# Design review: a minibinder against an Enterococcus DUF1801 protein

The starting design was a helical minibinder of 72 residues, set against a DUF1801 domain-containing protein from Enterococcus.

Target sequence, possibly one domain of the protein: MYLHADNIDEYIELSYDSELLRKVIQIISSCFPKESPRYFDNGRTFSGIAFGKNPIPTADYEEAGLINIASQKSNISIYFYQFVNGENVFDDYVSRFPKSSVGKGCLRIKNVDFLEKHNEALASAIQSLDK

Starting design: MLNEKQKETFRYMVEELGISEKMALNLLQFAHFAPETEPEENLIKKIREILEDYGYSYSQEQLKEIYDRLFN

A model of the two together, with the target as the first chain:
Amino acid sequence: MYLHADNIDEYIELSYDSELLRKVIQIISSCFPKESPRYFDNGRTFSGIAFGKNPIPTADYEEAGLINIASQKSNISIYFYQFVNGENVFDDYVSRFPKSSVGKGCLRIKNVDFLEKHNEALASAIQSLDK
Amino acid sequence: MLNEKQKETFRYMVEELGISEKMALNLLQFAHFAPETEPEENLIKKIREILEDYGYSYSQEQLKEIYDRLFN
């Protein structure tokens, strides 16, 4: 779901679950110690919080990140956008999560209890990225 | 960078529909970031809007085929 906001603080306030989103940002931010979370909004198809650099920047996604956190209607989604030999790096980690929580290069987090239970697997997946 | 499915979709858009390589990659990124819960008709509408903004006009049947290949 596209969530229109003016800045990162407003995006978090409008999000599915502000507490959850702050915790997800903090976990991912610890893996990118030299950068602040970046709000990205392309005005029509995507908005989220980005870390790192998009390895294949295109017209609508130039400011997207290597990792992107998006608020959806019923979850916080983490999009992994790094590929090695045509395979998404996250594909190596999908078996560490419930099948219902993973999609094509993405992890869906419904609540804080899920995040706490899967924290180590998430951190491992983020640390595997070539930053 | 692209897996075999993505390469097939890329070739379809470029070689059969005449979409530029840059725009084909842009649509592949659109598909990557699209919420899995987004209704099909909304995604097809956004594909049309993106393409029209860059000067492309396709039939509804062509837009449906693009959608099917992107989201499979």
């Amino acid at each position: 779901m596209y969530l229109h906001a003016d800045n990162i603080d407003e995006y978090i306030e409008l999000s599915y679950d502000s507490e959850l989103l702050r915790k997800v940002i903090q976990i991912i931010s610890s893996c990118f110690p030299k950068e602040s979370p970046r709000y990205f909004d392309n005005g029509r198809t995507f908005s989220g919080i980005a870390f790192g650099k998009n390895p294949i920047p295109t017209a609508d996604y130039e400011e997207a990140g290597l990792i992107n956190i998006a608020s959806q209607k019923s979850n916080i989604s983490i999009y992994f956008y790094q590929f090695v030999n045509g395979e998404n790096v996250f594909d190596d980690y999908v078996s560490r999560f419930p099948k219902s929580s993973v999609g094509k290069g993405c992890l869906r987090i419904k609540n804080v209890d899920f995040l706490e239970k899967h924290n180590e697997a998430l951190a491992s997946a983020i640390q595997s990225l070539d930053k | 960078m692209l897996n075999e499915k993505q390469k097939e979709t890329f070739r379809y858009m470029v070689e059969e529909l005449g979409i530029s390589e840059k725009m084909a990659l842009n649509l592949l990124q659109f598909a990557h970031f699209a919420p899995e819960t987004e209704p099909e008709e909304n995604l097809i509408k956004k594909i049309r809007e993106i393409l029209e903004d860059y000067g492309y006009s396709y039939s509804q049947e062509q837009l449906k085929e693009i959608y099917d290949r992107l989201f499979n």

All structures and changes in binding described here were predicted by computation, and none was observed in an experiment.

The binder sat on the target mainly through helix 2. Its Asn26 hydrogen-bonded to target Thr58 and Asp60, and its Gln29 to target Asn54, Thr58, Tyr81 and the Ile56 backbone. Binder Phe30 lay against target Thr45 and Tyr61, binder His32 against target Tyr81, and binder Phe33 among target Phe46, Tyr61, Asn68 and Tyr79.

In the following loop, binder Pro35 touched target Gln72, and binder Glu36 formed a salt bridge with target Arg108. From helix 3, binder Asp53 paired with target Arg44, and binder Tyr54 rested on target Ala59. Each mutant was made from the current lead, the best design up to that point, and compared with it.

## The end of helix 2 and the flanking contacts

The first mutant changed binder Glu36 to Asp and Tyr54 to Val, and it ranked about level with the starting design. The shorter acid kept the salt bridge to target Arg108 but lost a hydrogen bond to the target Lys104 backbone, while valine no longer reached target Ala59. Those lost contacts appeared to matter little. Neither substitution was kept.

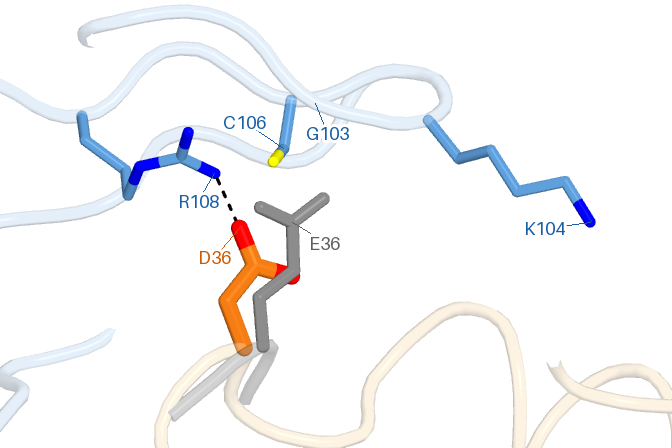
Binder Glu36 to Asp near target Lys104 and Arg108, with the old side chain in gray, the new one in orange and target residues in blue. Here and below, any dashes link polar atoms that lie close in one sampled model; the discussion ignores those that don't recur across predictions.

With binder His32 to Phe and Pro35 to Tyr, predicted affinity was far higher. Where histidine had packed only against target Tyr81, phenylalanine also met Tyr79, Phe83 and Gly105. Tyrosine kept proline's contact with target Gln72, extended to Met1, Tyr2 and Phe46, and hydrogen-bonded to the Ser47 backbone. Both rings probably helped by covering more of an aromatic surface, though their shares could not be separated. This mutant became the current lead.

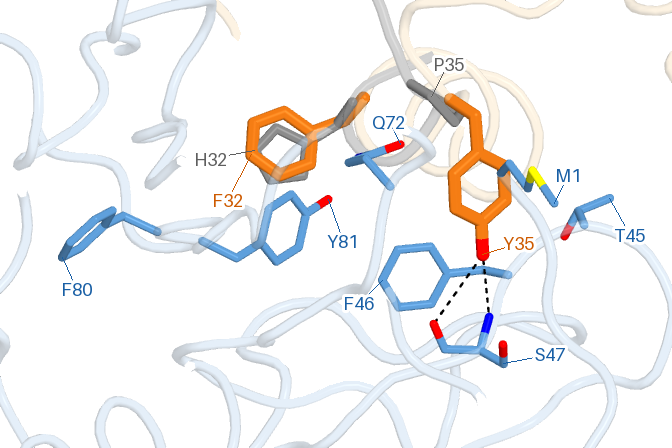
Binder His32 to Phe and Pro35 to Tyr, with target Met1, Phe46, Ser47, Gln72 and Tyr81.

## Helices 2 and 3 against the target's loops

Changing binder Gln29 to Lys and Glu49 to Asp gave a much poorer predicted binder. Lysine retained the hydrogen bond to the target Ile56 backbone but lost those to Asn54, Thr58 and Tyr81. Binder position 49 only grazed target Arg44 with either acid. A plausible cost was placing an unpaired positive charge among target Ile56, Tyr61 and Tyr81.

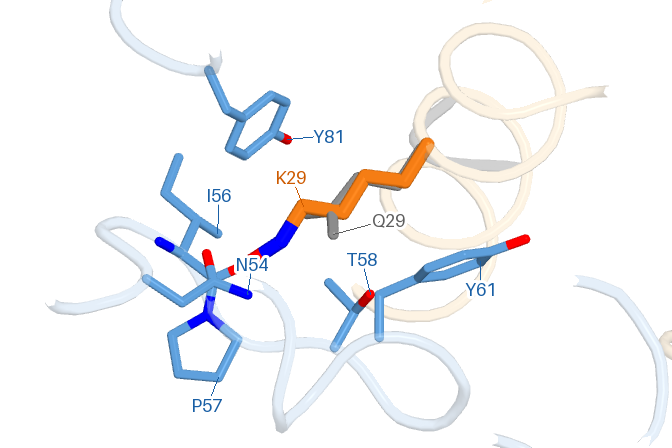
Binder Gln29 to Lys among target Asn54, Ile56, Thr58, Tyr61 and Tyr81.

Binder Asn3 to Asp with Lys46 to Phe left predicted affinity essentially unchanged. Near the binder's N terminus, aspartate mostly gave up the contact with target Gly86. In helix 3, phenylalanine exchanged a hydrogen bond to the target Arg44 backbone for packing against Arg44 and Thr45. That arginine also gained a salt bridge with binder Glu49 and lost contact with binder Ile50. The trades may have cancelled, and the lead stayed as it was.

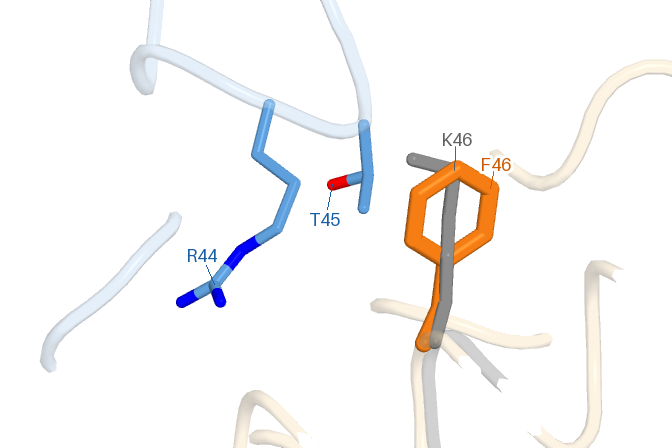
Binder Lys46 to Phe beside target Arg44 and Thr45.

The mutant carrying binder Phe32 to Trp and Lys46 to Gln was predicted to bind worse. Tryptophan reached target Asn88 and Lys104, but both it and binder Phe33 lost contact with target Tyr79. Glutamine lay against target Thr45 in place of lysine's backbone hydrogen bond. The larger ring may have disturbed the fit around target Tyr79.

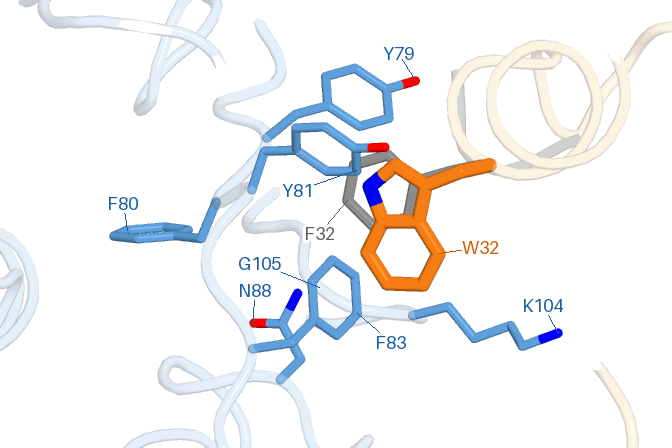
Binder Phe32 to Trp, with target Tyr79, Tyr81, Phe83, Asn88 and Lys104.

Binder Asn26 to Glu together with Gln29 to Met ranked far worse. Glutamate still hydrogen-bonded to target Thr58 and the nearby backbone, but it put a negative charge beside target Asp60, whose side chain had been a partner for asparagine. Methionine kept glutamine's packing on target Thr58, Tyr61 and Tyr81 without its hydrogen bonds. Charge repulsion was a likely cause, although this pair alone could not apportion the loss.

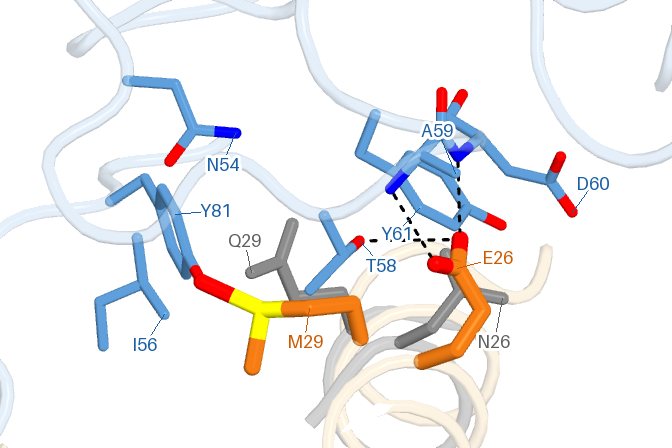
Binder Asn26 to Glu and Gln29 to Met, with target Thr58, Ala59, Asp60, Tyr61 and Tyr81.

## Binder position 33 and the adjoining loop

Predicted affinity was lower after binder Tyr35 to Ala and Glu36 to Gly. Neither small residue held a steady contact, so the loop lost both the tyrosine's interactions around target Met1, Tyr2 and Phe46 and the salt bridge to target Arg108. Either loss could have contributed, as could the added flexibility of glycine.

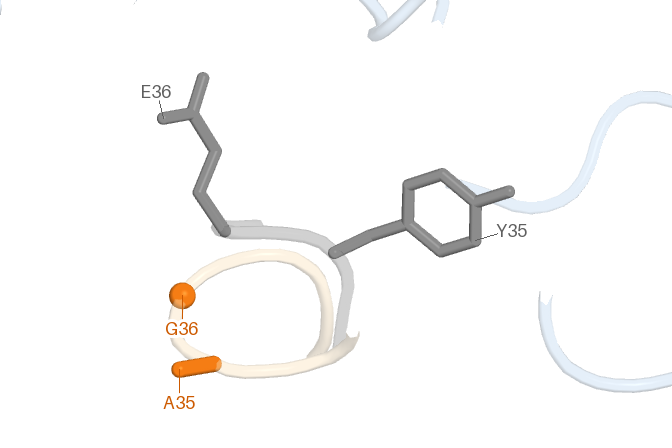
Binder Tyr35 to Ala and Glu36 to Gly, with the old binder laid onto the new pose and no target residue near enough to draw.

A mutant with binder Phe33 to His and Phe71 to Tyr was expected to be a much weaker binder. It could not be placed reliably on the target, so its contacts were unknown. In the lead, binder Phe33 had packed among target Phe46, Tyr61, Ala64, Asn68, Tyr79 and Tyr81, whereas Phe71 in helix 4 made no lasting contact. The smaller, more polar ring in that pocket was therefore the likelier cause.

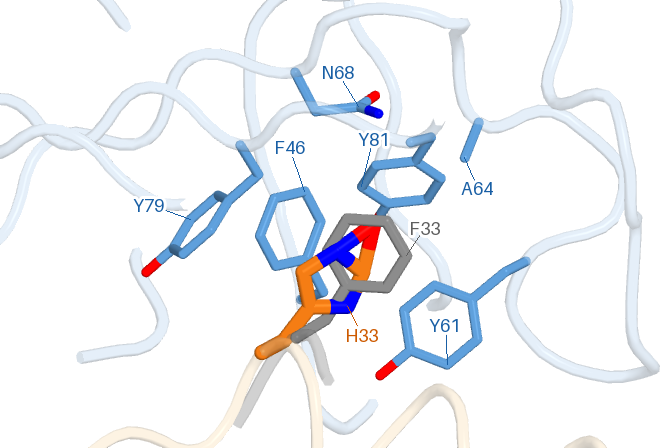
Binder Phe33 to His among target Phe46, Tyr61, Ala64, Asn68, Tyr79 and Tyr81.

Binder Gln29 to His and Tyr35 to Phe produced a far lower predicted affinity. Histidine preserved glutamine's hydrogen bonds except the one to target Asn54. Phenylalanine, lacking the hydroxyl, lost the bond to the target Ser47 backbone and the packing on Tyr2 and Phe46. The hydroxyl may have helped seat the ring, but these modest changes did not fully explain so large a drop.

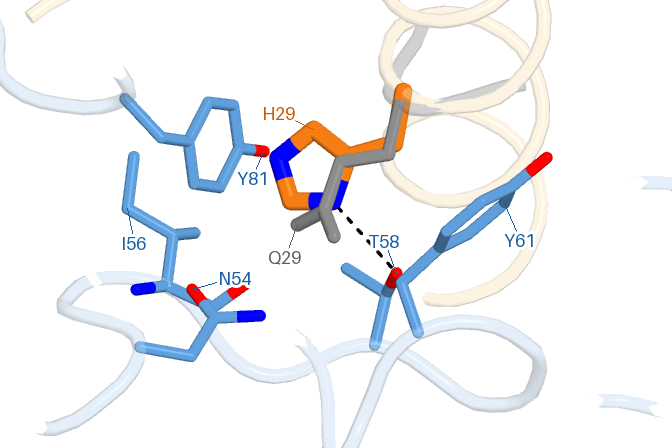
Binder Gln29 to His, with target Asn54, Ile56, Thr58, Tyr61 and Tyr81.

Substituting binder Ala34 to Lys and Glu36 to Asp made a poorer predicted binder. Alanine had only brushed target Tyr79, while lysine hydrogen-bonded to the target Thr45 backbone. Aspartate again held target Arg108, but binder Tyr35 lost its packing on target Met1 and Tyr2. Since Asp36 had been tolerated in the first mutant, the lysine may have shifted the loop at the tyrosine's expense.

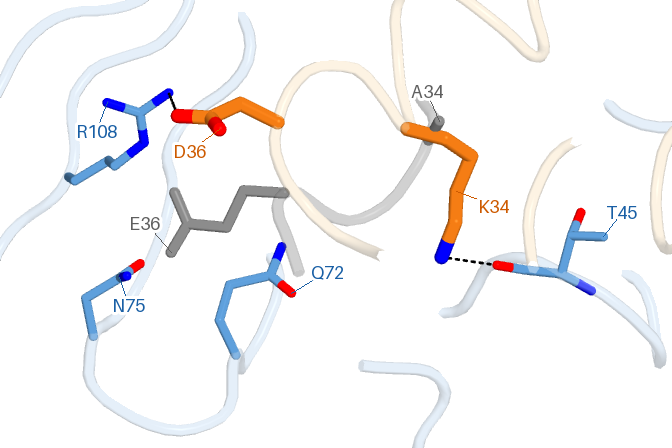
Binder Ala34 to Lys and Glu36 to Asp, with target Thr45, Gln72, Asn75 and Arg108.

With binder Phe33 to Asp and Asp53 to Leu, the design was predicted to bind far worse. No dependable model of the complex emerged. In the lead's arrangement, aspartate would have buried a charge in the largely aromatic pocket, and leucine could not have kept the salt bridge to target Arg44. The result agreed with a need for a nonpolar ring at binder position 33, without isolating it.

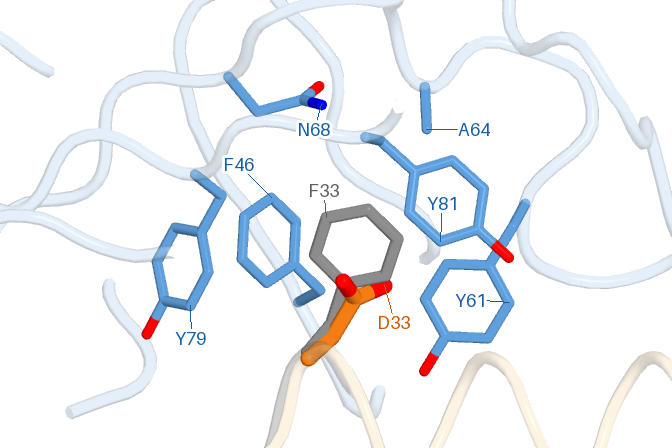
Binder Phe33 to Asp, laid onto the earlier design's pose, with target Phe46, Tyr61, Asn68, Tyr79 and Tyr81.

Binder Tyr35 to Pro plus Glu36 to Gly ranked worse than the current lead. The restored proline made only glancing contact with target Met1 and Gln72, and glycine offered nothing to target Arg108. As with alanine and glycine earlier, stripping the loop of its ring and its acid appeared to remove useful contacts.

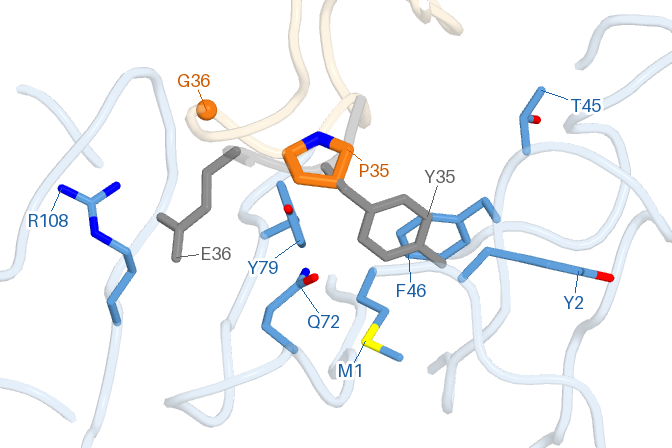
Binder Tyr35 to Pro and Glu36 to Gly, with target Met1, Tyr2, Phe46, Gln72 and Arg108.

## Around the target loop from Ile56 to Tyr61

The combination of binder Gln29 to Met and Lys46 to Gln was predicted to bind better. Methionine gave up the hydrogen bonds at position 29 and packed against target Ile56 and Tyr81, which suit a flexible nonpolar chain. Binder Gln46 kept the bond to the target Arg44 backbone and added contact with target Thr45. Nearby, binder Leu25 settled onto target Ile56 and Thr58, and binder Asn26 gained a bond to the target Ala59 backbone.

Each substitution had appeared in a poorer mutant, which cast suspicion on their earlier partners, binder Glu26 and Trp32. Neither was tested alone, and both were carried into the new lead.

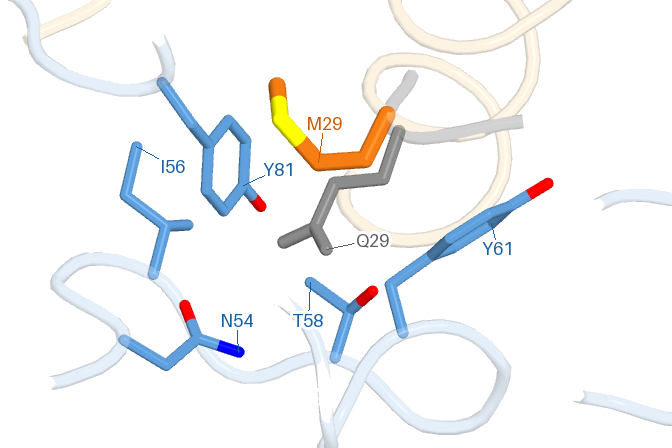
Binder Gln29 to Met among target Asn54, Ile56, Thr58, Tyr61 and Tyr81.

Predicted affinity hardly moved with binder Pro39 to Asp and Tyr54 to Val. Loop position 39 had no stable contact before or after, and valine again gave up the packing on target Ala59. That contact once more looked dispensable, and the lead was retained.

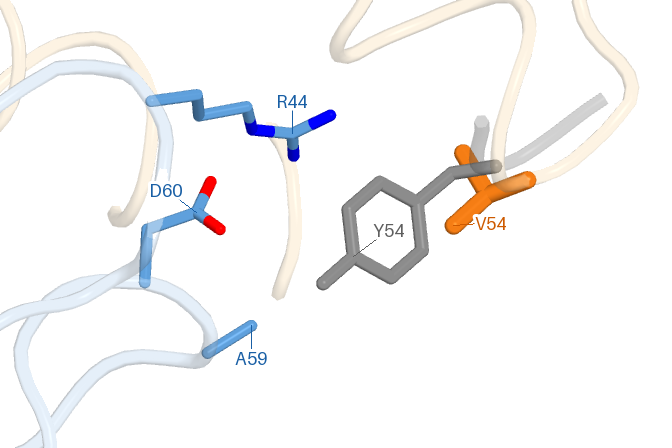
Binder Tyr54 to Val near target Arg44, Ala59 and Asp60.

Binder Leu25 to Ser and Asn26 to Tyr yielded a far poorer predicted binder. Its position on the target was too uncertain for contacts to be read. Serine would probably have lost leucine's packing on target Ile56 and Thr58, and a bulky tyrosine was unlikely to reproduce asparagine's close hydrogen bonding to target Thr58, Ala59 and Asp60.

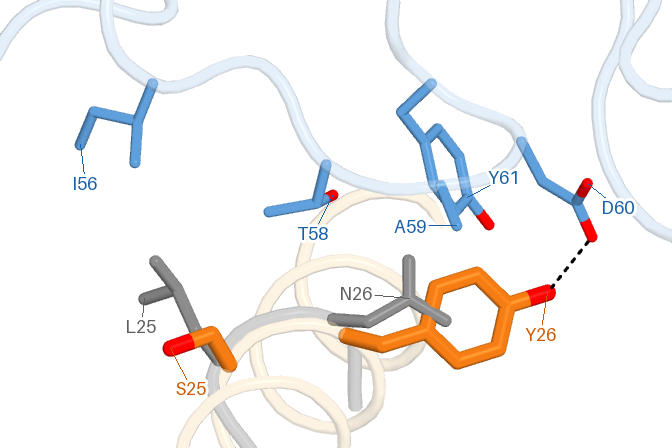
Binder Leu25 to Ser and Asn26 to Tyr, with target Ile56, Thr58, Ala59, Asp60 and Tyr61.

The mutant with binder Asn26 to Glu and Tyr35 to Ala was expected to be a much weaker binder. Glutamate again sat close to the like charge of target Asp60, and alanine only skimmed the surface that tyrosine had covered. Both mutants containing Glu26 had now fallen sharply with different partners, which strengthened the case for repulsion.

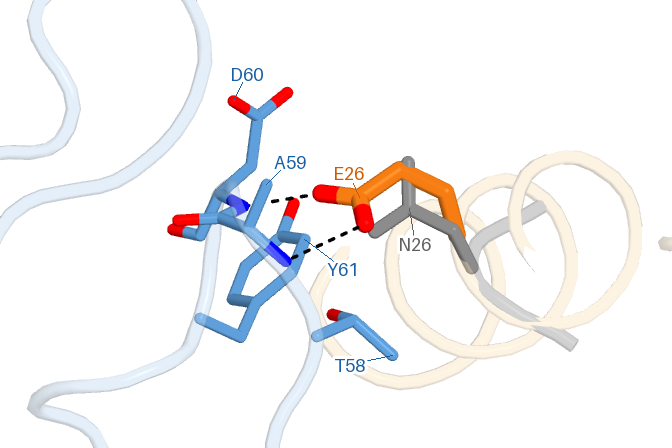
Binder Asn26 to Glu beside target Thr58, Ala59, Asp60 and Tyr61.

## The aromatic pocket and other helix positions

Changing binder Leu25 to Ile and Phe33 to Tyr lowered predicted affinity. Isoleucine kept target Thr58, but both it and binder Met29 lost target Ile56. Tyrosine gained a hydrogen bond to target Asn68 while losing contact with Ala64 and Tyr81. The new bond apparently did not make up for looser packing at the two sites.

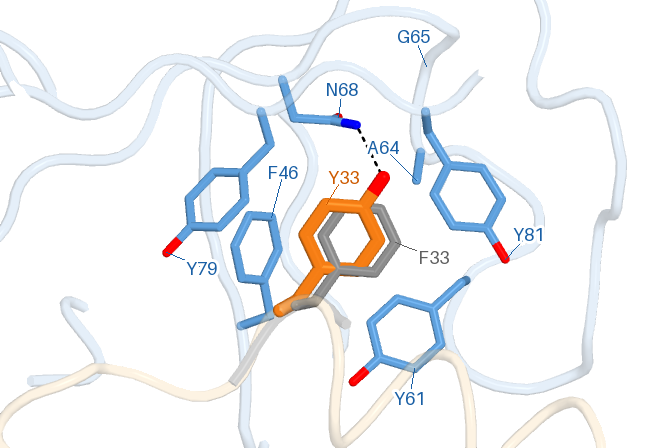
Binder Phe33 to Tyr among target Phe46, Tyr61, Ala64, Asn68, Tyr79 and Tyr81.

Binder Lys22 to Asp with Glu52 to Lys ranked about the same as the current lead. Neither position, in helix 2 and helix 3 respectively, engaged the target steadily before or after, which probably explained why reversing their charges was tolerated. The substitutions were not kept.

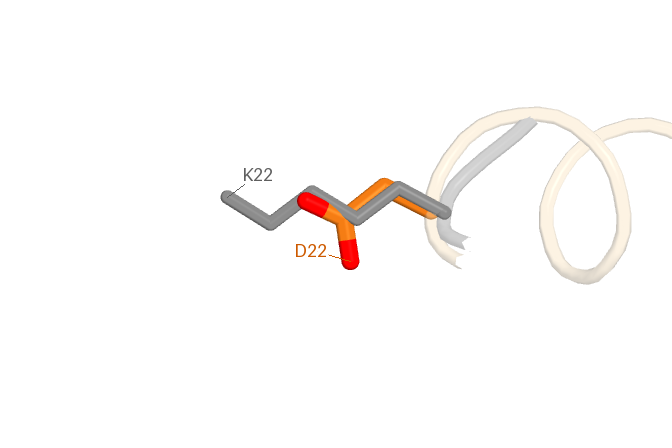
Binder Lys22 to Asp, with no target residue close enough to be shown.

## The whole interface

The best design overall carried His32 to Phe, Pro35 to Tyr, Gln29 to Met and Lys46 to Gln. It was predicted to bind far better than the starting design, and its interface was modelled with confidence.

Final design: MLNEKQKETFRYMVEELGISEKMALNLLMFAFFAYETEPEENLIKQIREILEDYGYSYSQEQLKEIYDRLFN

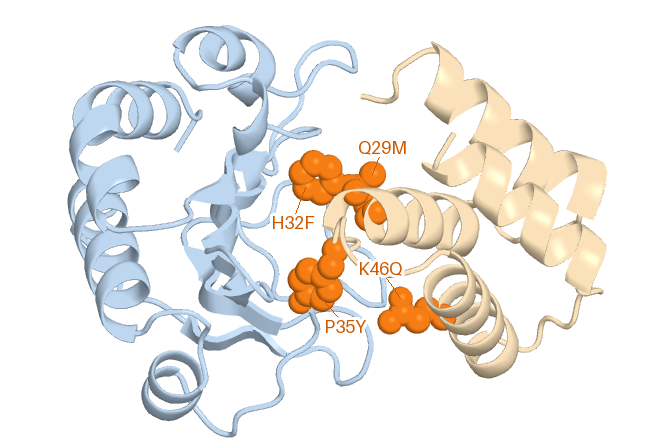
The whole final complex, with the target in pale blue, the binder in pale orange and side chains that differ from the start as orange spheres.

The predictions favored a binder built around three aromatic side chains. Phe33 filled the pocket lined by target Phe46, Tyr61, Tyr79 and Tyr81, and binder Phe32 covered the adjacent surface toward target Phe83. Binder Tyr35 reached the target's N terminus and Ser47 backbone. Mutants with His, Asp or Tyr at binder position 33, Trp at 32, Lys at 34, or Ala, Pro or Phe at 35 all ranked lower, though each carried a second substitution.

Along the target loop from Ile56 to Tyr61, the predictions favored leucine at binder position 25, a small neutral hydrogen-bonding asparagine at 26, and methionine at 29, accompanied by glutamine at 46 in helix 3. They argued against an acid or a bulky ring near target Asp60, and against the mutants with Ser or Ile at binder position 25 and Lys or His at 29.

At the edges, the favored design kept acids at binder positions 36 and 53, facing target Arg108 and Arg44, and either Glu or Asp made the salt bridge at 36. Binder positions 3, 22, 39, 52 and 54 accepted the substitutions tried with little predicted effect, and looked the freest to vary.